User: The target is a nuclear transport factor 2 family protein from Actinomycetes: MFRMTQYPAPADVAVRFIKAWGSQDMDAVAGLLAEDVTFESPRMKVHGAESTLATLGEFSQVVTGIDVLAVLGDDRQAMIMYDMATGPFGTLRVVDHLIVENGKIKADSIVFDTYELRKAQEG
The starting binder is a 63-residue minibinder: EELSPEERARIFAEVKSMSEEEQRRLAAELAEVRRAGLPGETPKSRRIYQLGTALFLMRLAGP

Co-folded model of the target and the binder:
């Protein structure tokens, strides 16, 4: 027989995830992470829900606003593009690629332009 | 409220000069400022917010 989808679509998970993270609702974020989640940014890779949650929690502290620009997905993945406001360092445009299984994020890989941040750090 | 390029460079340089212990202390101060919900209301909280934000952006994207 068939089973009806019991989980939100990956695109819906992506929106819930970014909005929860951007508002520092880390309990909601934790509920969306698979136990063996991987997180990857241009600089770092993190494995496991506990480590990923700690990392995302620290980064959430710099966010003053989230503006979701687009979300697309299929039954296993999503791409979400948003502007992340940081206040004193302006706005960073980010894309997360999410792999979603059984309503939980198994992988989160983020892409953004690092040039201005790297330039400011080097002088 | 957005910092100029020159101000950003100074803030990043200050954070880069911090020891690991100083960075942990800064991170704790930032968490307190964010928990209070009003970053930038005082010169001290504004400075903690600027330095703390630079710290985490450096970790996210820096060399």
């Amino acid at each position: 027989m068939f089973r009806m989808t019991q989980y939100p679509a990956p695109a819906d998970v992506a929106v819930r995830f970014i909005k929860a993270w951007g508002s520092q609702d880390m309990d909601a974020v934790a509920g969306l992470l698979a136990e063996d989640v991987t997180f990857e940014s241009p600089r770092m890779k993190v494995h496991g829900a506990e480590s990923t949650l700690a990392t995302l929690g620290e980064f959430s502290q710099v966010v003053t606003g989230i503006d979701v620009l687009a979300v697309l997905g299929d039954d296993r993945q999503a791409m979400i593009m948003y502007d992340m406001a940081t206040g004193p360092f302006g706005t960073l445009r980010v894309v997360d690629h999410l792999i979603v299984e059984n309503g939980k994020i198994k992988a989160d890989s983020i892409v953004f332009d690092t040039y201005e941040l790297r330039k400011a750090q080097e002088g | 409220e957005e910092l100029s390029p020159e101000e950003r460079a100074r803030i990043f340089a200050e954070v880069k000069s911090m020891s690991e212990e100083e960075q942990r202390r800064l991170a704790a101060e930032l968490a307190e400022v964010r928990r209070a919900g009003l970053p930038g209301e005082t010169p001290k909280s504004r400075r903690i917010y600027q330095l703390g934000t630079a710290l985490f952006l450096m970790r996210l994207a820096g060399p």
Where do they meet?

Model: The binder's third helix lies against target Phe59, Val62, Phe89, Phe112 and Leu117. Its N-terminal region meets the target loop around Pro88 and the helix bearing Gln121, and its second helix reaches target Gln61. All structures and binding outcomes here are computer predictions, not measurements. Each variant is compared with the reference, the best design so far.

User: Binder Arg59 grazes target Arg43, Met44, Glu58 and Phe59. Evaluate the effect of R59E on affinity.

Model: No discernible effect is predicted. The glutamate packs on target Phe59 but sits near the like-charged Glu58, so gain and cost may cancel.

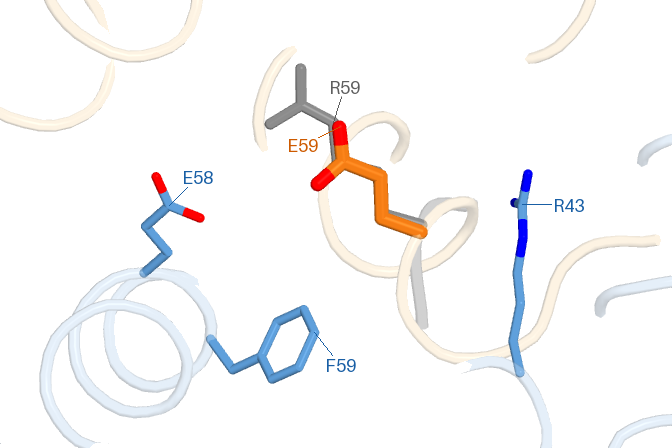
R59E near target Arg43, Glu58 and Phe59, with the old side chain gray, the new one orange and target residues blue. Only one of the repeated predictions is pictured each time, with dashes for its possible hydrogen bonds; the description keeps to bonds found in a majority of the models.

User: Binder Lys16 hydrogen-bonds to the backbone of target Gln121. Is K16Q bad news for binding?

Model: No, neither good nor bad in the prediction. Glutamine only brushes that residue, suggesting the bond is dispensable.

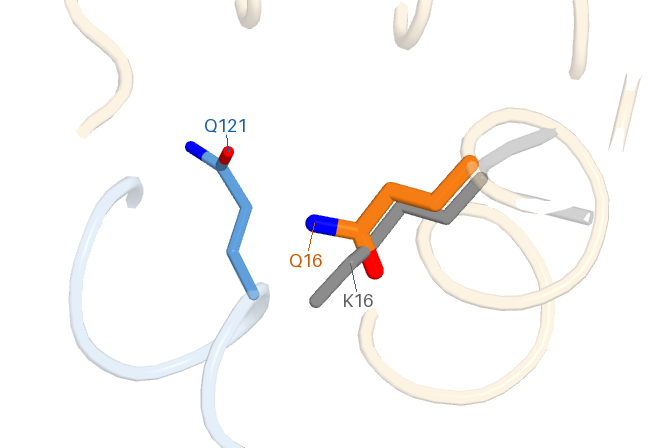
K16Q beside target Gln121.

User: Binder Met58 rests on target Gln121. Does M58V make it bind better?

Model: No, it is predicted to bind worse. Valine keeps that contact and adds a backbone hydrogen bond to target Arg43, so the contacts don't explain the loss. Its branching near the backbone may suit the helix poorly.

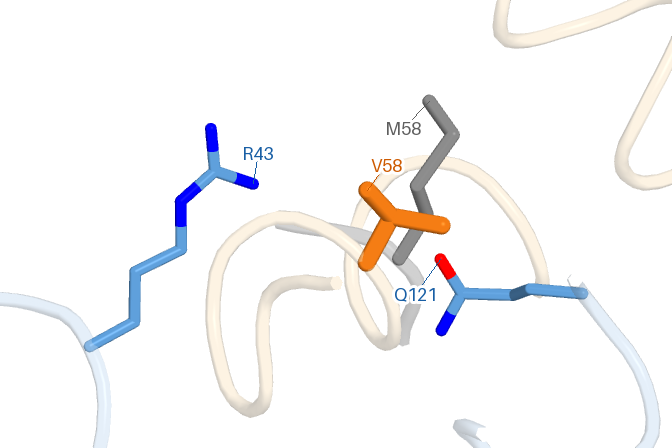
M58V with target Arg43 and Gln121.

User: Binder Phe12, in the first helix, contacts target Phe89, Ala120 and Gln121. Say what F12V does to the interaction.

Model: It tightens the modelled interaction, and this variant becomes the reference. Valine keeps all three partners, while binder Arg8 gains a hydrogen bond to the target Phe89 backbone and binder Ala9 reaches target Ala120. The smaller side chain probably lets the helix settle more snugly.

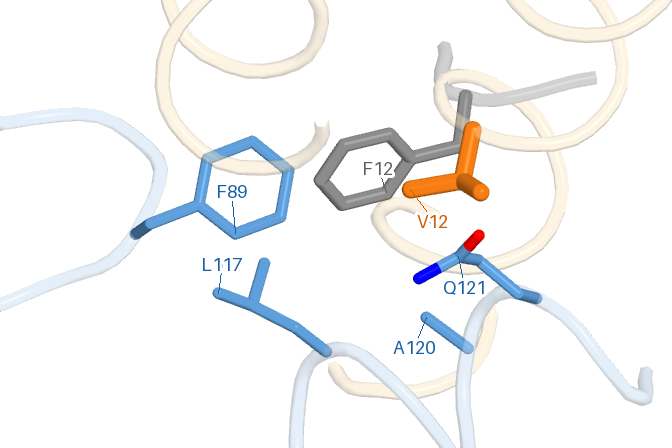
F12V among target Phe89, Leu117, Ala120 and Gln121.

User: In the binder's third helix, Gly52 skims target Val62 and Ala54 lies on target Phe89. What does G52Y/A54K do to binding?

Model: It greatly weakens predicted binding, leaving no reliable bound arrangement to inspect. Crowding or a charge against the nonpolar ring could be responsible, but neither mutation can be blamed separately.

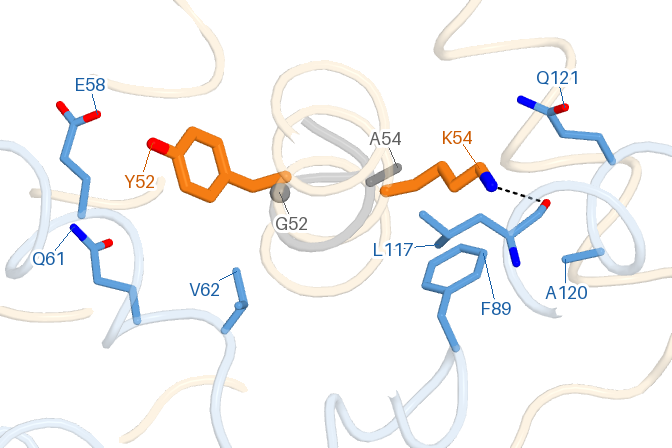
G52Y/A54K with target residues including Val62 and Phe89.

User: Binder Leu60 contacts target Phe39, Phe59 and Phe112, and its backbone bonds to Ser41 and Arg43. Evaluate the effect of L60M.

Model: Computed affinity is essentially unchanged. Methionine keeps those contacts except for target Phe112, and seems an adequate nonpolar substitute.

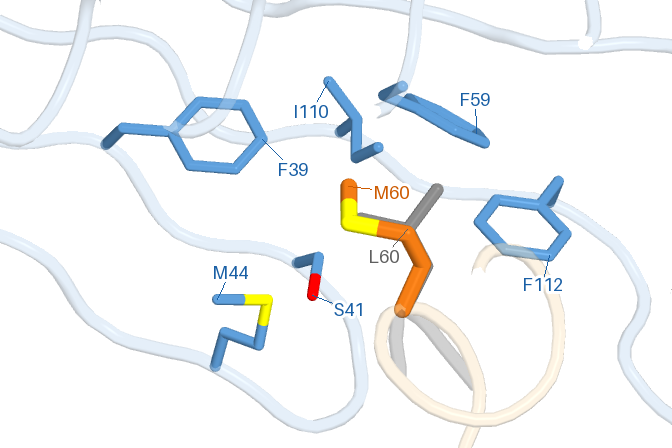
L60M with target residues including Phe39, Phe59 and Phe112.

User: Binder Leu30 touches target Gln61, and binder Ala61 touches target Phe112 and Thr114. Is L30E/A61S bad news?

Model: No, the prediction is neutral. Glutamate largely loses target Gln61, while serine, still small, keeps both partners and adds Leu117. Opposing effects could be hidden in the pair.

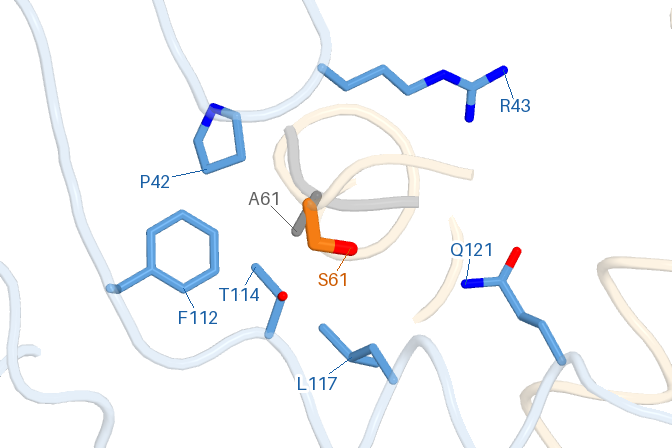
A61S with target residues including Phe112, Thr114 and Leu117.

User: Binder Ala9 sits against target Ala120. Does A9S improve binding?

Model: No, predicted binding stays about the same. Serine adds a hydrogen bond to that residue's backbone, perhaps only replacing one with water.

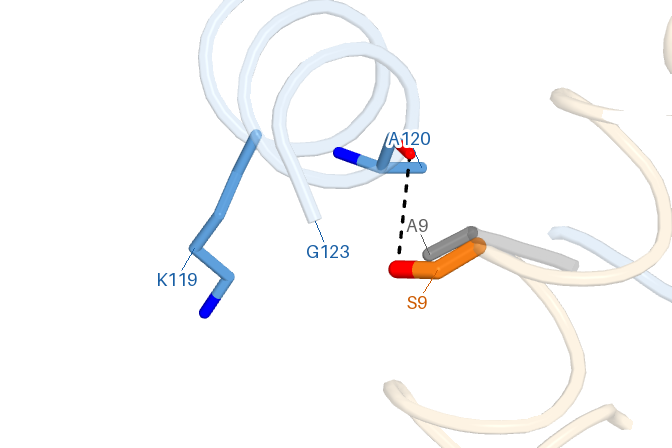
A9S near target Lys119, Ala120 and Gly123.

User: The binder's last residue, Pro63, touches target Gln121 and makes a backbone hydrogen bond to Arg43. Say what P63L does.

Model: It tightens the predicted interaction and joins F12V in the reference. Leucine trades those contacts for packing on target Leu117 and Arg118, and binder Arg8 gains a salt bridge to target Glu116. The longer side chain plausibly covers more nonpolar surface on that target helix.

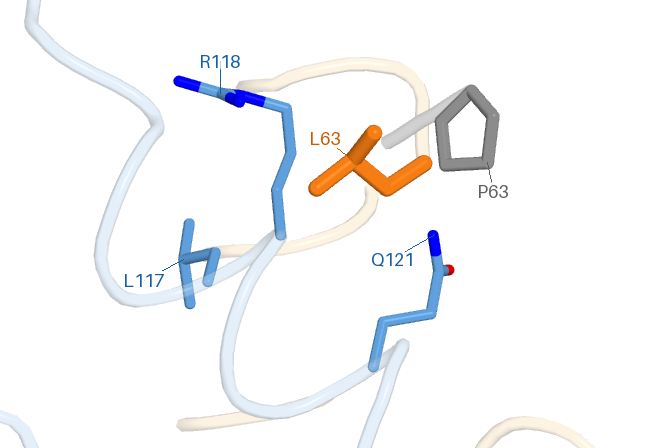
P63L with target Leu117, Arg118 and Gln121.

User: Binder Lys16 now hydrogen-bonds to target Gln121, and binder Phe56 lies on target Glu58, Phe59 and Val62. What does K16R/F56L do?

Model: Nothing notable; modelled binding holds steady. Both replacements keep the same partners, suggesting that position 56 needs no aromatic ring.

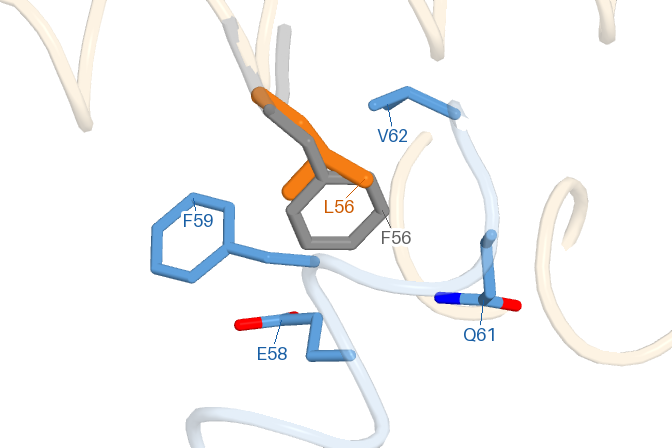
F56L with target Glu58, Phe59, Gln61 and Val62.

User: Binder Phe56 still has those partners, and binder Leu60 contacts target Phe39, Ser41, Phe59, Ile110 and Phe112. Evaluate the effect of F56I/L60M.

Model: Predicted affinity increases, and both mutations enter the reference. Isoleucine keeps the ring's partners, while methionine packs on target Phe59, Met84 and Phe112. Binder Arg59 also forms a salt bridge with target Glu58. The pair may fit this nonpolar patch better together. L60M was neutral on an earlier reference, but F56I never appears alone, so neither gets sole credit.

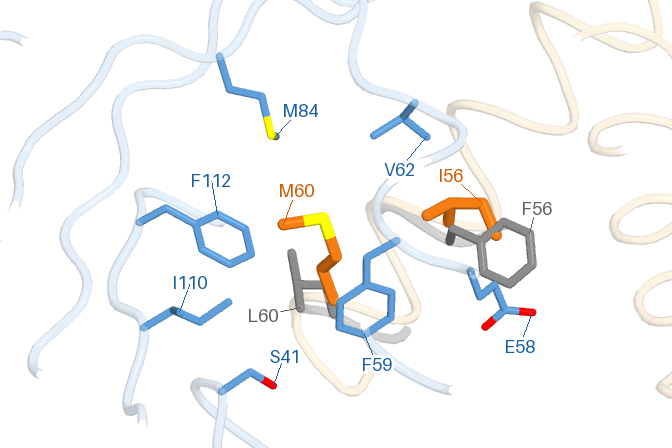
F56I/L60M with target residues including Phe59, Val62, Met84 and Phe112.

User: Binder Pro5 has only a glancing contact with target Glu116. Is P5E bad news?

Model: No, it is predicted to be neither good nor bad. Glutamate forms a salt bridge with target Lys119, but binder Arg8 loses its hydrogen bonds to the target backbone, possibly offsetting the gain.

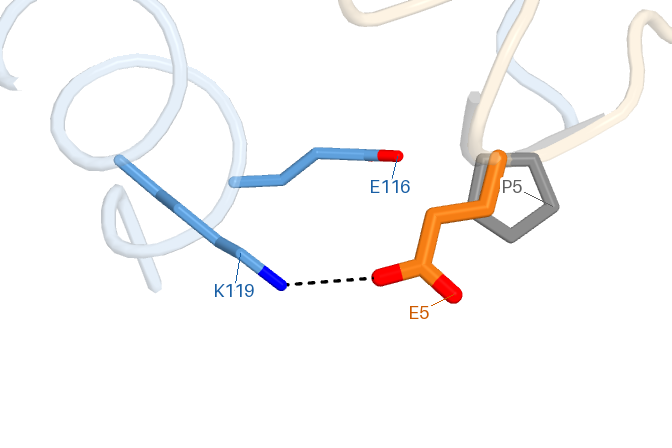
P5E with target Glu116 and Lys119.

User: Binder Ala27, in the second helix, just reaches target Glu58. Does A27V make it bind better?

Model: No, computed binding stays about level. Valine packs against that glutamate, but a charged residue probably offers little reward for nonpolar contact.

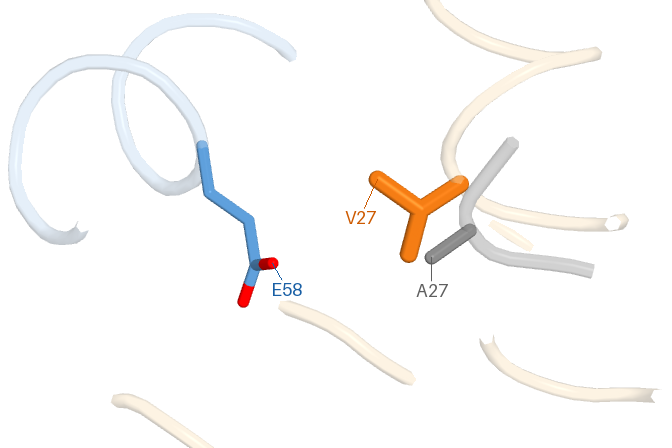
A27V beside target Glu58.

User: Binder Arg8 hydrogen-bonds to the backbone of target Pro88 and Phe89, packs on Phe89 and forms a salt bridge with Glu116. Say what R8E does.

Model: It loosens the predicted interaction. Only the packing on target Phe89 survives. Glutamate cannot donate hydrogen bonds to backbone carbonyls and has the same charge as target Glu116, which likely explains the loss.

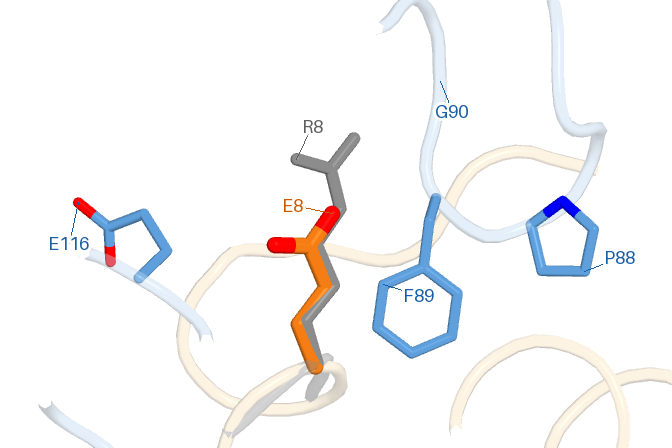
R8E with target Pro88, Phe89, Gly90 and Glu116.

User: Binder Met58 now only grazes target Leu117. What does M58R do to binding?

Model: Nothing notable is predicted. Arginine lightly touches target Leu117 and Gln121. Given the earlier valine result, this position may prefer a long, helix-friendly side chain, charged or not.

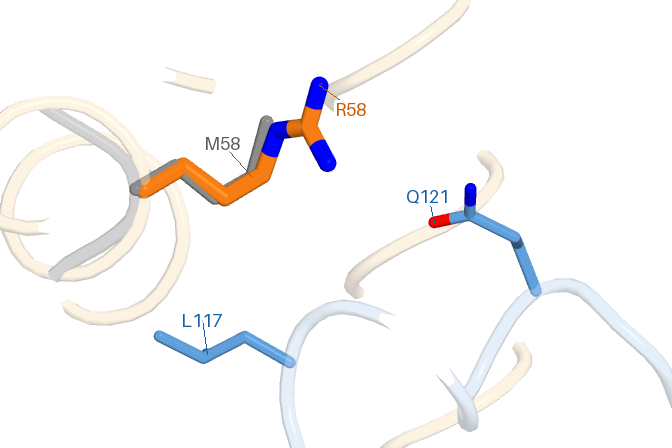
M58R near target Leu117 and Gln121.

User: Binder Glu2 touches target Gly90, and binder Arg59 has its salt bridge to target Glu58. Evaluate the effect of E2D/R59N.

Model: Predicted affinity decreases. Both shorter side chains make only faint contacts, the salt bridge disappears, and binder Met60 loses target Met84. Any of these could matter, and R59E was tolerated before that bridge formed, so the cause remains open.

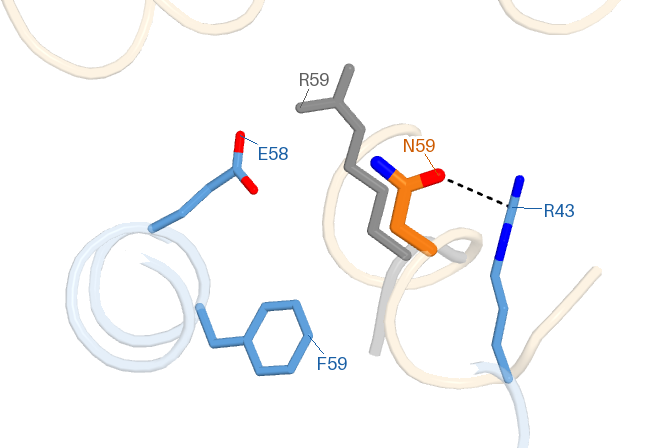
R59N with target Arg43, Glu58 and Phe59.

User: Binder Glu1 brushes target Gly87 and Pro88. Is E1P bad news?

Model: No, the model finds it neither good nor bad. Proline scarcely meets target Pro88, so this terminal position probably contributes little.

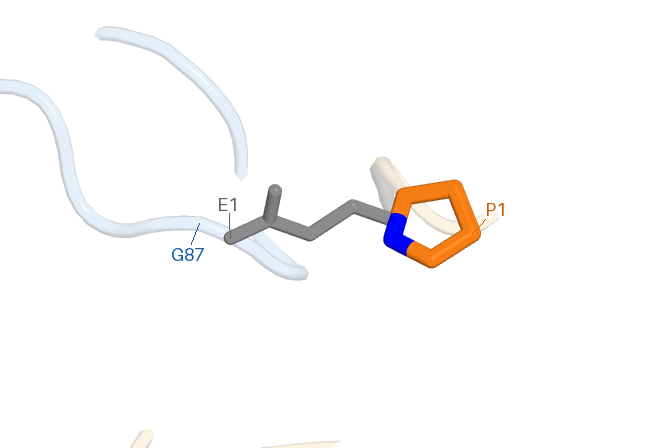
E1P near target Gly87.

User: Which design comes out best, and what does this target want?

Model: The best carries F12V/F56I/L60M/P63L and is predicted to bind far better than the start: EELSPEERARIVAEVKSMSEEEQRRLAAELAEVRRAGLPGETPKSRRIYQLGTALILMRMAGL

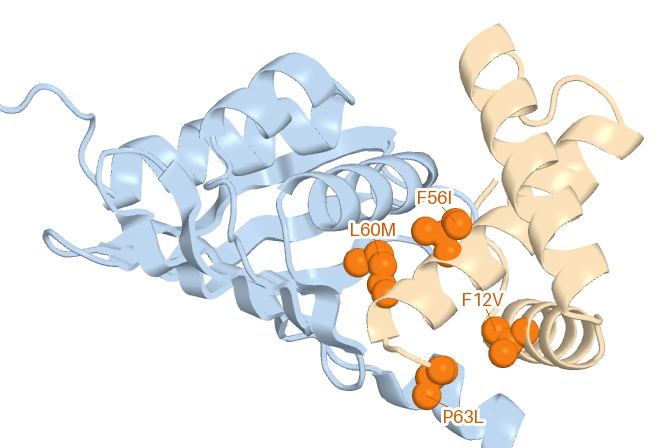
The final complex, with the target pale blue, the binder pale orange and side chains that differ from the start as orange spheres.

The predictions favor well-fitted nonpolar side chains. On the binder, that means a compact valine at 12 against target Phe89 and Ala120, isoleucine at 56 together with methionine at 60 around target Phe59, and leucine at 63 on target Leu117 and Arg118. Binder Thr53, Ala54 and Leu57 also pack on target Phe89, and a small residue at 61 fits against target Phe112.

Among polar contacts, the predictions most clearly favor binder Arg8, which reaches both the target's loop backbone and Glu116. Binder Arg34 bonds to the backbone of target Gln61 and Val63, though its importance is untested. New polar contacts from binder positions 5 and 9 bring no predicted gain. The changes to avoid are glutamate at 8, valine at 58, shortening 2 and 59 together, and above all the bulky pair of tyrosine at 52 and lysine at 54.